Target, an anti-sigma factor from Saprospirales: MGNLHNVHDIRNQINLYFDNALGENEKQELLTKVDNDPRCCKIFNKEKHFREFIKNNVTRSSVSSDLIQSIKDRIRII

Starting antibody Fv, heavy and light variable domains: VH: QVQLVQSGAEVKKPGASVKVSCKASGYISDAPRVHWVRQAPGQGLEWMGYINTLVGFTKYNEKFKGKATMTSDTSASTAYMELSSLRSDDTAVYYCARPKSDDSRALAYWGQGTTVTVSS VL: DIVMTQSPSTLSASVGDRVTITCKASQSVSNYLAWYQQKPGKAPKLLISDATTLQSGVPSRFSGSGSGTEFTLTISSLQPDDFATYFCQQNSGLPSTFGQGTKLEIK

Co-folded model of the target and the binder:
């Protein structure tokens, strides 16, 4: 089927999708690519699982979860 | 090693609706499309459509547009197909099926089938 | 819609026979053609993908050939377990379509 369609652009669009930073048209184009292109699907699925892993595991760090949150809060003060 | 387990047989009256479930167990990393295939008694196989469970996109065979509605619950690894306004000619076995990987189109994994019987 | 026509509709054969089942597409489907075996009361089982690729666990007596519009499934030496109904399916265009089936019966 088709060749890669600029993997760097696809990966960037996927990151913007998960950051809720795509417009509706770009979102539909990306999701259509994910449905139709196995390589896009693989990248999307990997990014989804990575973000789910981070979401589920950051708050369970016994050593640094409170510290990590404190640092995040302080970064916003700038 | 993937297994697809479907909900049990259903007997319905004309005009009712039915929702068939298809739960995956085992590892399915790169094949997000769940296909639905119908087989009426003594008949061949009809492709009804698929849902891409990763992104929620659906593609329907036009014959079943308005009759079938495909949804999924990714947290439960379950796809659903609802049939509305049931008629006697909706009596069939309904299969869910999945390819082995996203770049494969052939349906390697099949559920056991769900018999839907529509009778007055 | 792409129409898939199987022939024959019914085939009677004996254990040890070589049989062929033909599937013809109304337009080219390239190599996007699968073969399935189905026994009564059971889900279809994938035998061949991409016209020629034998699936894991399927006996080597099964083979597929063809491309474009004409495809064959061959069983080189029938075994008792092979008596079933066989379907082809094109996966080139939407809607995906199946052939009407070939029932392989014991002679």
């Amino acid at each position: 089927m088709g060749n890669l369609h600029n993997v760097h652009d696809i990966r960037n669009q996927i990151n913007l999708y998960f950051d809720n930073a795509l417009g509706e048209n770009e979102k539909q184009e990306l999701l259509t690519k994910v449905d139709n292109d196995p390589r896009c699907c693989k990248i999307f699925n990997k990014e989804k699982h990575f973000r789910e892993f981070i979401k589920n595991n950051v708050t369970r760090s016994s050593v640094s979860s409170d510290l990590i949150q404190s640092i995040k809060d302080r970064i916003r003060i700038i | 090693q993937v297994q697809l387990v479907q909900s049990g047989a259903e007997v319905k009256k004309p005009g009712a609706s039915v929702k068939v479930s298809c739960k995956a167990s085992g590892y399915i990393s790169d094949a997000p499309r769940v296909h639905w295939v119908r087989q009426a008694p003594g008949q061949g196989l009809e492709w009804m459509g698929y849902i891409n469970t990763l992104v929620g996109f659906t593609k329907y065979n036009e014959k079943f547009k308005g009759k079938a509605t495909m949804t999924s619950d990714t947290s439960a690894s379950t796809a659903y197909m609802e049939l509305s306004s049931l008629r006697s000619d909706d009596t069939a076995v309904y299969y869910c099926a999945r390819p082995k990987s996203d770049d494969s189109r052939a349906l390697a994994y099949w559920g056991q089938g769900t018999t839907v019987t529509v009778s007055s | 819609d792409i129409v898939m026509t199987q022939s024959p509709s019914t085939l009677s054969a004996s254990v040890g026979d070589r049989v062929t089942i033909t599937c013809k597409a109304s337009q080219s489907v390239s190599n996007y053609l699968a073969w399935y075996q189905q026994k009564p009361g059971k889900a279809p089982k994938l035998l061949i993908s991409d016209a020629t690729t034998l699936q894991s666990g399927v006996p080597s007596r099964f083979s597929g050939s063809g491309s474009g519009t004409e495809f064959t499934l061959t069983i080189s030496s029938l075994q008792p377990d092979d008596f079933a109904t066989y379907f082809c399916q094109q996966n080139s265009g939407l809607p995906s379509t199946f052939g009407q089936g070939t029932k392989l019966e014991i002679k």

The site was a helical patch of the target made up of L31, T32, V34, D35, P38, C41, K42, F44, N45 and K48. Numbering runs sequentially along each chain, not by an antibody scheme. All structures here were predicted by computer, and all outcomes were calculated from their interfaces rather than measured.

The first variant combined heavy S29→G, L54→D and D102→L, and by the model it was about as likely to bind as the start. Neither design could be placed reliably on the target, so there were no contacts to compare.

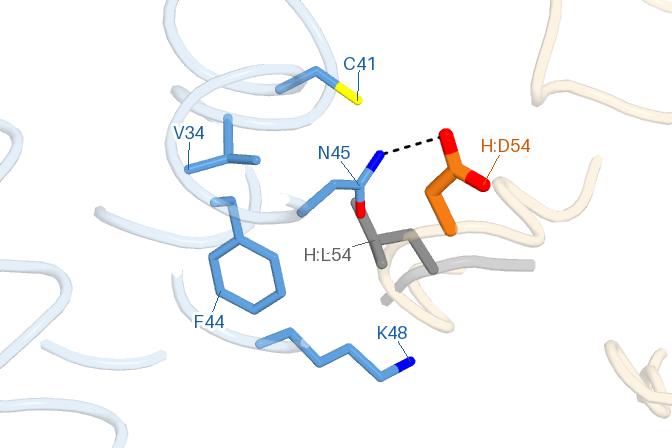
Heavy L54→D near target C41, F44 and N45, with the old side chain in gray, the new one in orange and target residues in blue. These views use one predicted model apiece and draw its polar contacts as dashes; the discussion ignores those that don't recur across predictions.

Heavy N52→K with D103→F made predicted binding less likely. The pose was again uncertain, leaving the drop unexplained, and the start remained the best design so far.

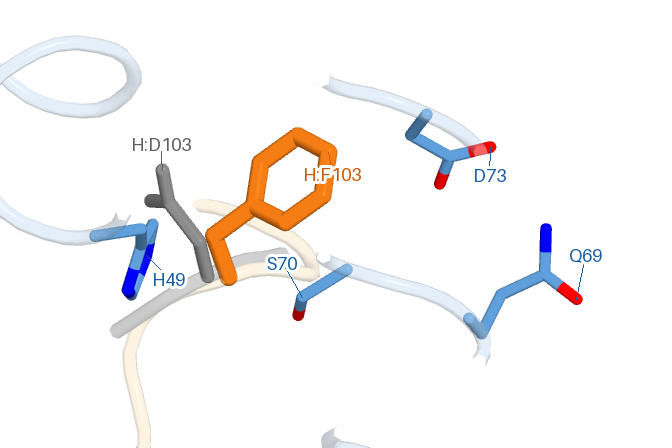
Heavy D103→F with target H49, Q69, S70 and D73, the old binder overlaid on the new pose.

Heavy D102→A, in CDR-H3, was more likely to bind by the model and was carried forward. The antibody now took a defined pose, with the alanine against target P38, C41 and K42. A methyl group probably suited these largely nonpolar surfaces better than a carboxylate, which is costly to take out of water.

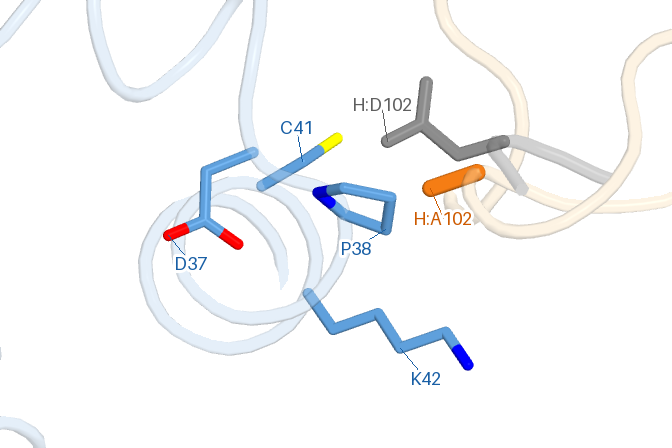
Heavy D102→A beside target P38, C41 and K42.

On that background, heavy F57→S in CDR-H2 lowered the modelled chance of binding. The phenylalanine had rested on target L31, T32 and D35, whereas the serine variant had no dependable pose. A small polar side chain presumably could not replace that packing.

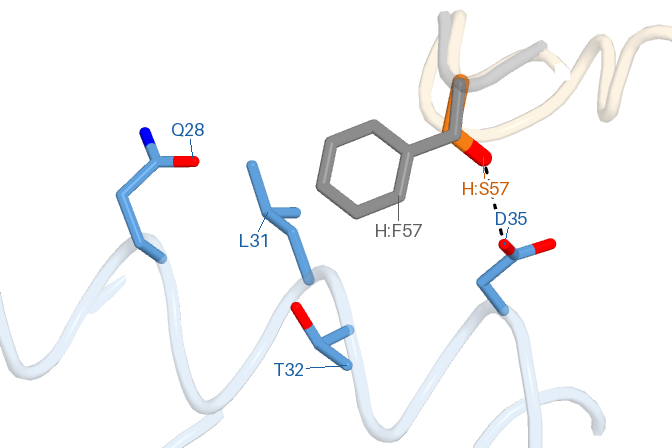
Heavy F57→S near target L31, T32 and D35.

The model rated heavy N52→D, F57→I and A102→I together far less likely to bind, and could not place the variant with confidence. Heavy N52 had hydrogen-bonded to target D35, so aspartate may have set two negative charges side by side. Isoleucine might also have crowded the alanine's spot by target P38, but the swaps were not separated.

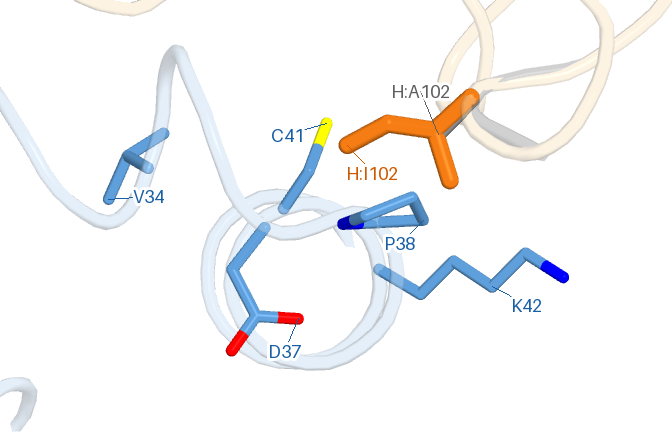
Heavy A102→I with target P38, C41 and K42, the variant overlaid on the earlier design's pose.

With heavy S29→D, V55→Y and F57→L, predicted binding became far less likely. Heavy S29 had made a backbone hydrogen bond to target N45, while heavy V55 had touched target L31 and V34 alongside heavy F57. No clear pose remained. Tyrosine may have been too large for the valine's place, though any of the three could have contributed.

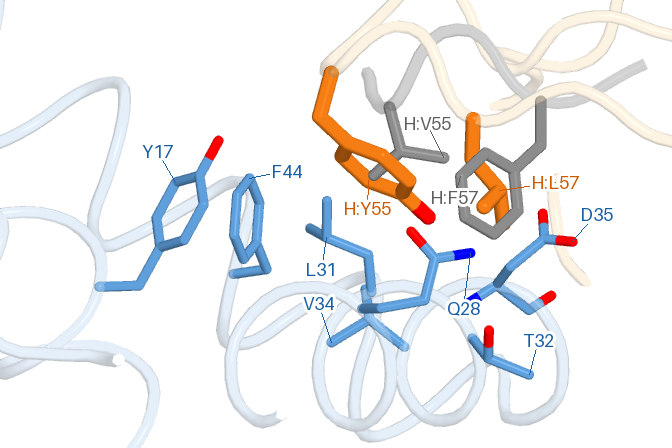
Heavy V55→Y and F57→L near target L31, V34, D35 and F44.

Heavy Y50→K plus A102→L came out of the model far less likely to bind, with its position unresolved. The tyrosine had both packed against target D35 and hydrogen-bonded to it. Lysine offered a complementary charge but perhaps not the geometry, and leucine may have overfilled the space at heavy 102.

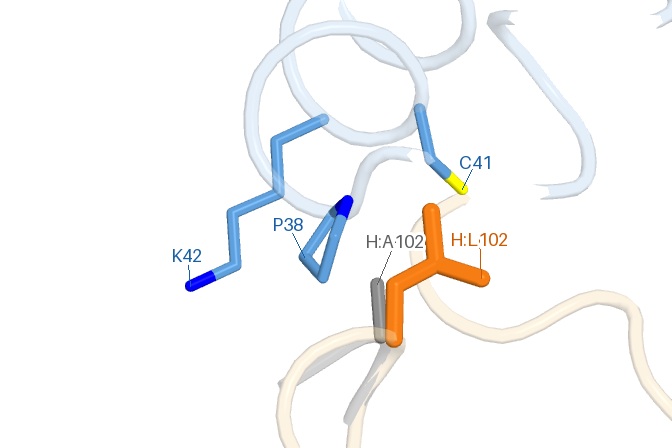
Heavy A102→L with target P38, C41 and K42, the variant superposed on the earlier design's pose.

Pairing heavy L54→E with F57→N sharply cut the computed likelihood of binding. Heavy L54 had lain against target F44 and N45, and heavy F57 against the stretch around target L31. Making both hydrophobic residues polar plausibly explained why the variant lacked a settled pose.

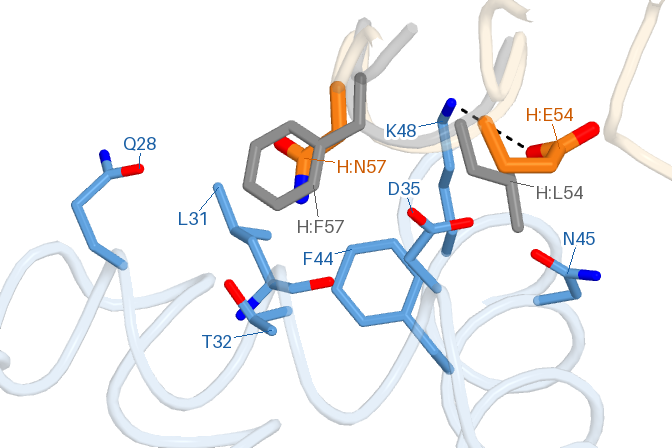
Heavy L54→E and F57→N near target L31, D35, F44 and N45.

Heavy N52→W alone left the antibody far less likely to bind, by the model. The asparagine's hydrogen bond to target D35 gave way to no trustworthy arrangement at all, suggesting that a bulky indole could not stand in for a compact amide.

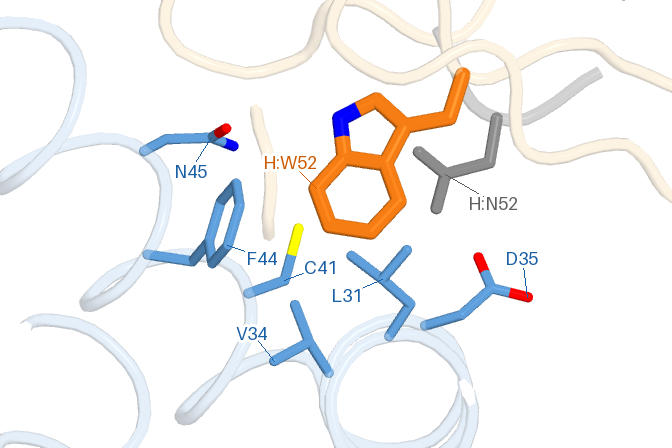
Heavy N52→W with target V34, D35 and C41.

A variant carrying heavy R33→K, L54→I and F57→I was predicted more likely to bind and became the best design so far. In CDR-H1, lysine kept the arginine's hydrogen bond to the backbone of target D35 but traded the salt bridge for packing. Heavy I54 held target F44 without N45, and heavy I57 held target L31 and D35 without T32. These contacts did not explain the gain, and no single swap could be credited.

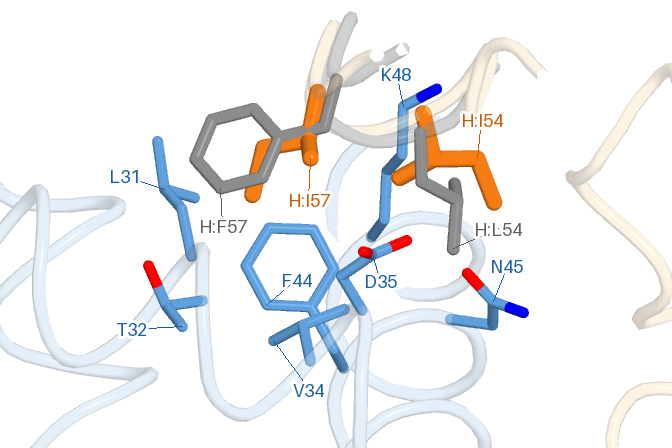
Heavy L54→I and F57→I near target L31, D35 and F44.

Adding heavy A106→G left the modelled chance of binding about the same, and the swap was not kept. Neither residue at this CDR-H3 position touched the target consistently.

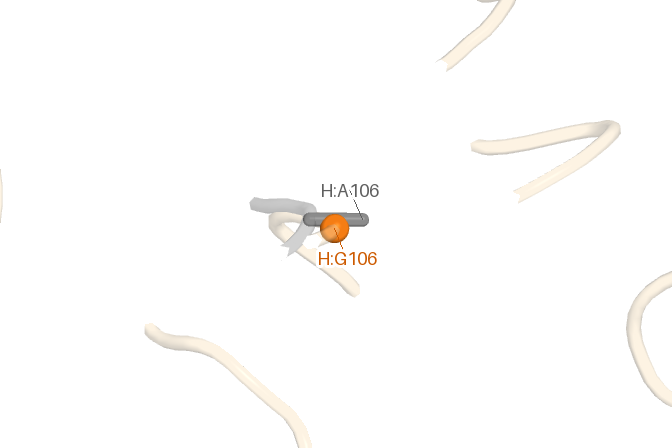
Heavy A106→G, with no target residue close enough to draw.

Heavy N52→D, V55→I and I57→P gave a variant far less likely to bind in the model, with no reliable placement. The original residues had supplied a hydrogen bond to target D35 and packing across target L31, V34, D35 and F44. Charge repulsion was again a possible cause, and proline may have distorted CDR-H2.

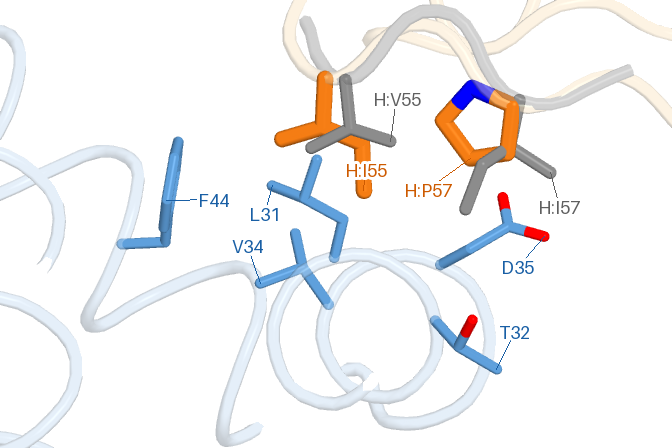
Heavy V55→I and I57→P with target L31, V34, D35 and F44, the variant overlaid on the earlier design's pose.

For heavy P32→A with I57→Y, the predicted likelihood of binding fell steeply. Alanine only grazed target C41, where proline had packed, and tyrosine kept target D35 but lost L31. New contacts appeared: heavy D30 and A102 met target K42, and heavy I54 made a backbone hydrogen bond to target K48. They apparently did not make up for the lost packing.

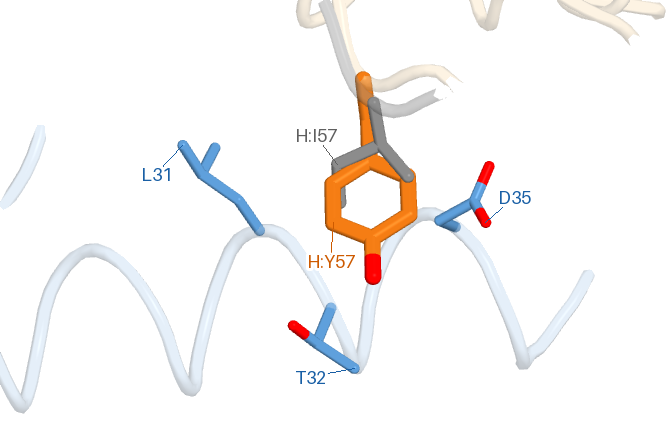
Heavy I57→Y beside target L31, T32 and D35.

Heavy S104→E made no appreciable difference to predicted binding, so serine stayed. With no lasting target contact before or after, the added charge seemed to have nothing to act on.

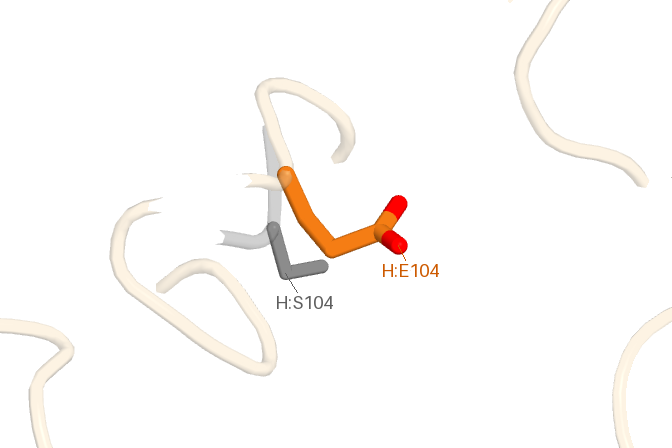
Heavy S104→E, with no target residue within drawing range.

Heavy P32→S and L54's replacement I54→F together raised the modelled likelihood of binding, and both swaps were kept. Where isoleucine had met only target F44, phenylalanine spanned C41, F44 and N45. Serine only brushed target C41, and heavy A102 gained contact with target K42. The broader ring was a plausible source of the gain, perhaps taking over the proline's packing, but it was not tested alone.

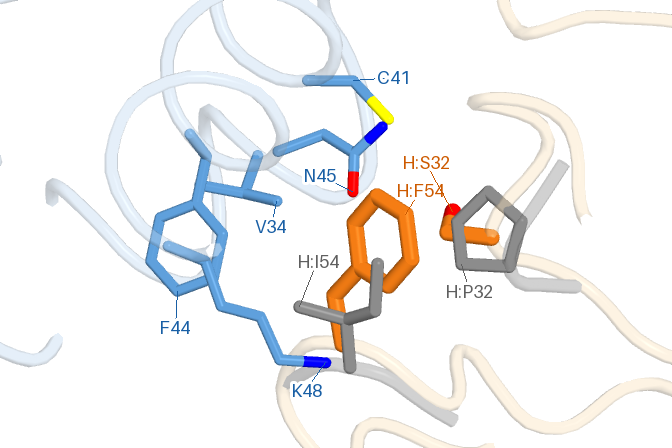
Heavy I54→F and P32→S near target C41, F44 and N45.

Against this new best design so far, heavy V55→I with I57→L was less likely to bind, by the model. Heavy I55 retained the valine's contacts with target L31, V34 and F44, but heavy L57 lost target L31 and scarcely reached D35. That pointed tentatively to side-chain shape at heavy 57, since leucine and isoleucine differ only in branching.

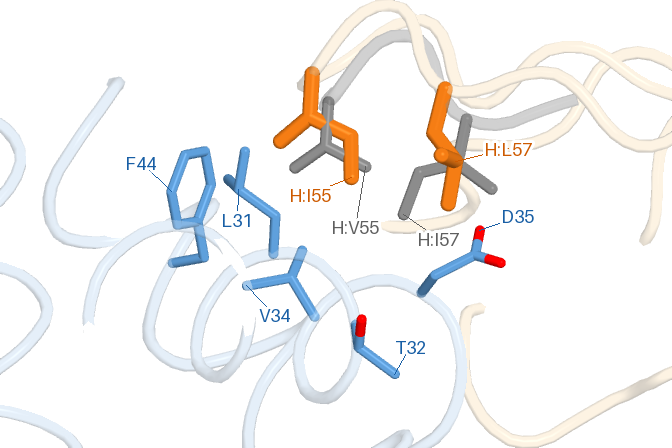
Heavy V55→I and I57→L near target L31, V34, D35 and F44.

The single swap heavy V55→L made binding far less likely in the prediction. Leucine kept target V34 and F44 but touched D35 in place of L31. Nearby, heavy F54 lost target F44, heavy A102 lost target K42, and heavy K33 exchanged its packing against target D35 for a salt bridge. The longer side chain seemed to have shifted the fit across the interface.

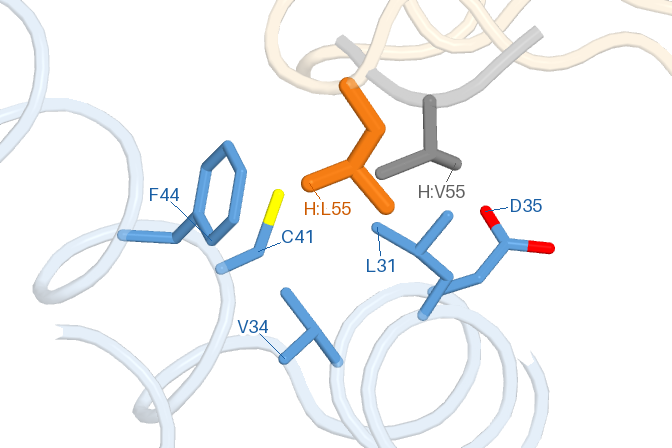
Heavy V55→L among target L31, V34, D35 and F44.

With heavy N52→R, F54→L and I57→N, the model judged binding far less likely and found no convincing pose. The swaps replaced a hydrogen-bond partner of target D35, the ring over target C41, F44 and N45, and a hydrophobic contact with target L31. Any of these losses could have mattered.

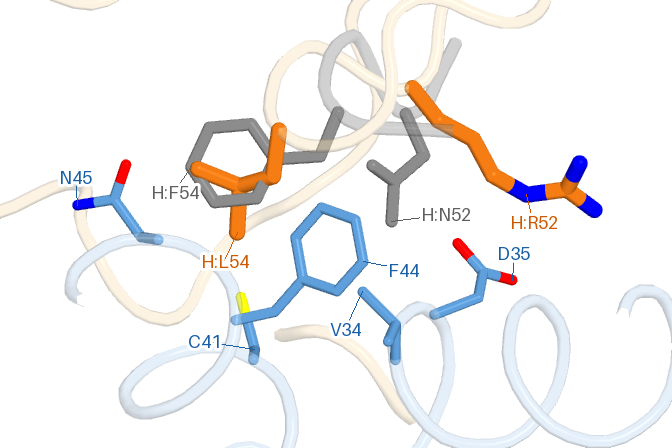
Heavy F54→L and N52→R near target D35, C41, F44 and N45.

The best design overall carried heavy P32→S, R33→K, L54→F, F57→I and D102→A. By the model it was far more likely to bind than the start, although its interface was predicted with only moderate confidence.

Final design: VH: QVQLVQSGAEVKKPGASVKVSCKASGYISDASKVHWVRQAPGQGLEWMGYINTFVGITKYNEKFKGKATMTSDTSASTAYMELSSLRSDDTAVYYCARPKSADSRALAYWGQGTTVTVSS VL: DIVMTQSPSTLSASVGDRVTITCKASQSVSNYLAWYQQKPGKAPKLLISDATTLQSGVPSRFSGSGSGTEFTLTISSLQPDDFATYFCQQNSGLPSTFGQGTKLEIK

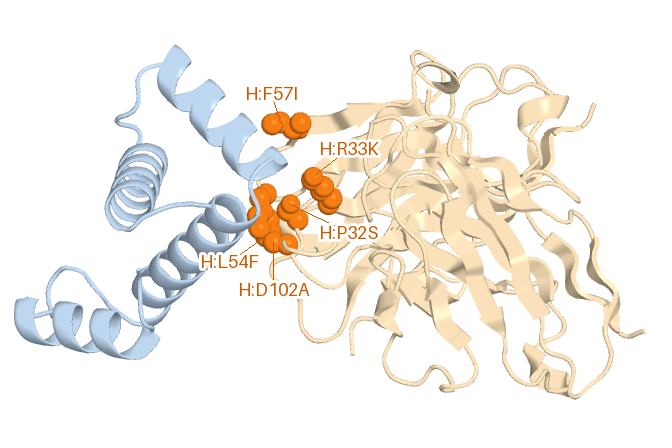
The final complex, with the target in pale blue, the binder in pale orange and side chains that differ from the start as orange spheres.

The predictions favored an interface carried by the heavy chain; no light-chain swaps were tried. Its polar center was target D35, hydrogen-bonded by heavy Y50 and N52 and, through its backbone, by heavy K33. Beside it, the model preferred closely fitted hydrophobic side chains: an aromatic ring at heavy 54 over target C41, F44 and N45, a compact valine at heavy 55 against target L31, V34 and F44, and isoleucine at heavy 57 against target L31 and D35. In CDR-H3, it favored a small alanine at heavy 102 against target P38, C41 and K42, with heavy D103 forming a salt bridge to that lysine.

Single swaps argued against tryptophan at heavy 52, leucine at 55, serine at 57 and aspartate at 102. Combined swaps cautioned, less directly, against charge at heavy 50, 52 or 54, extra bulk at heavy 102, and giving up contact with target L31. The swaps at heavy 104 and 106, which made no steady contact, offered no predicted benefit.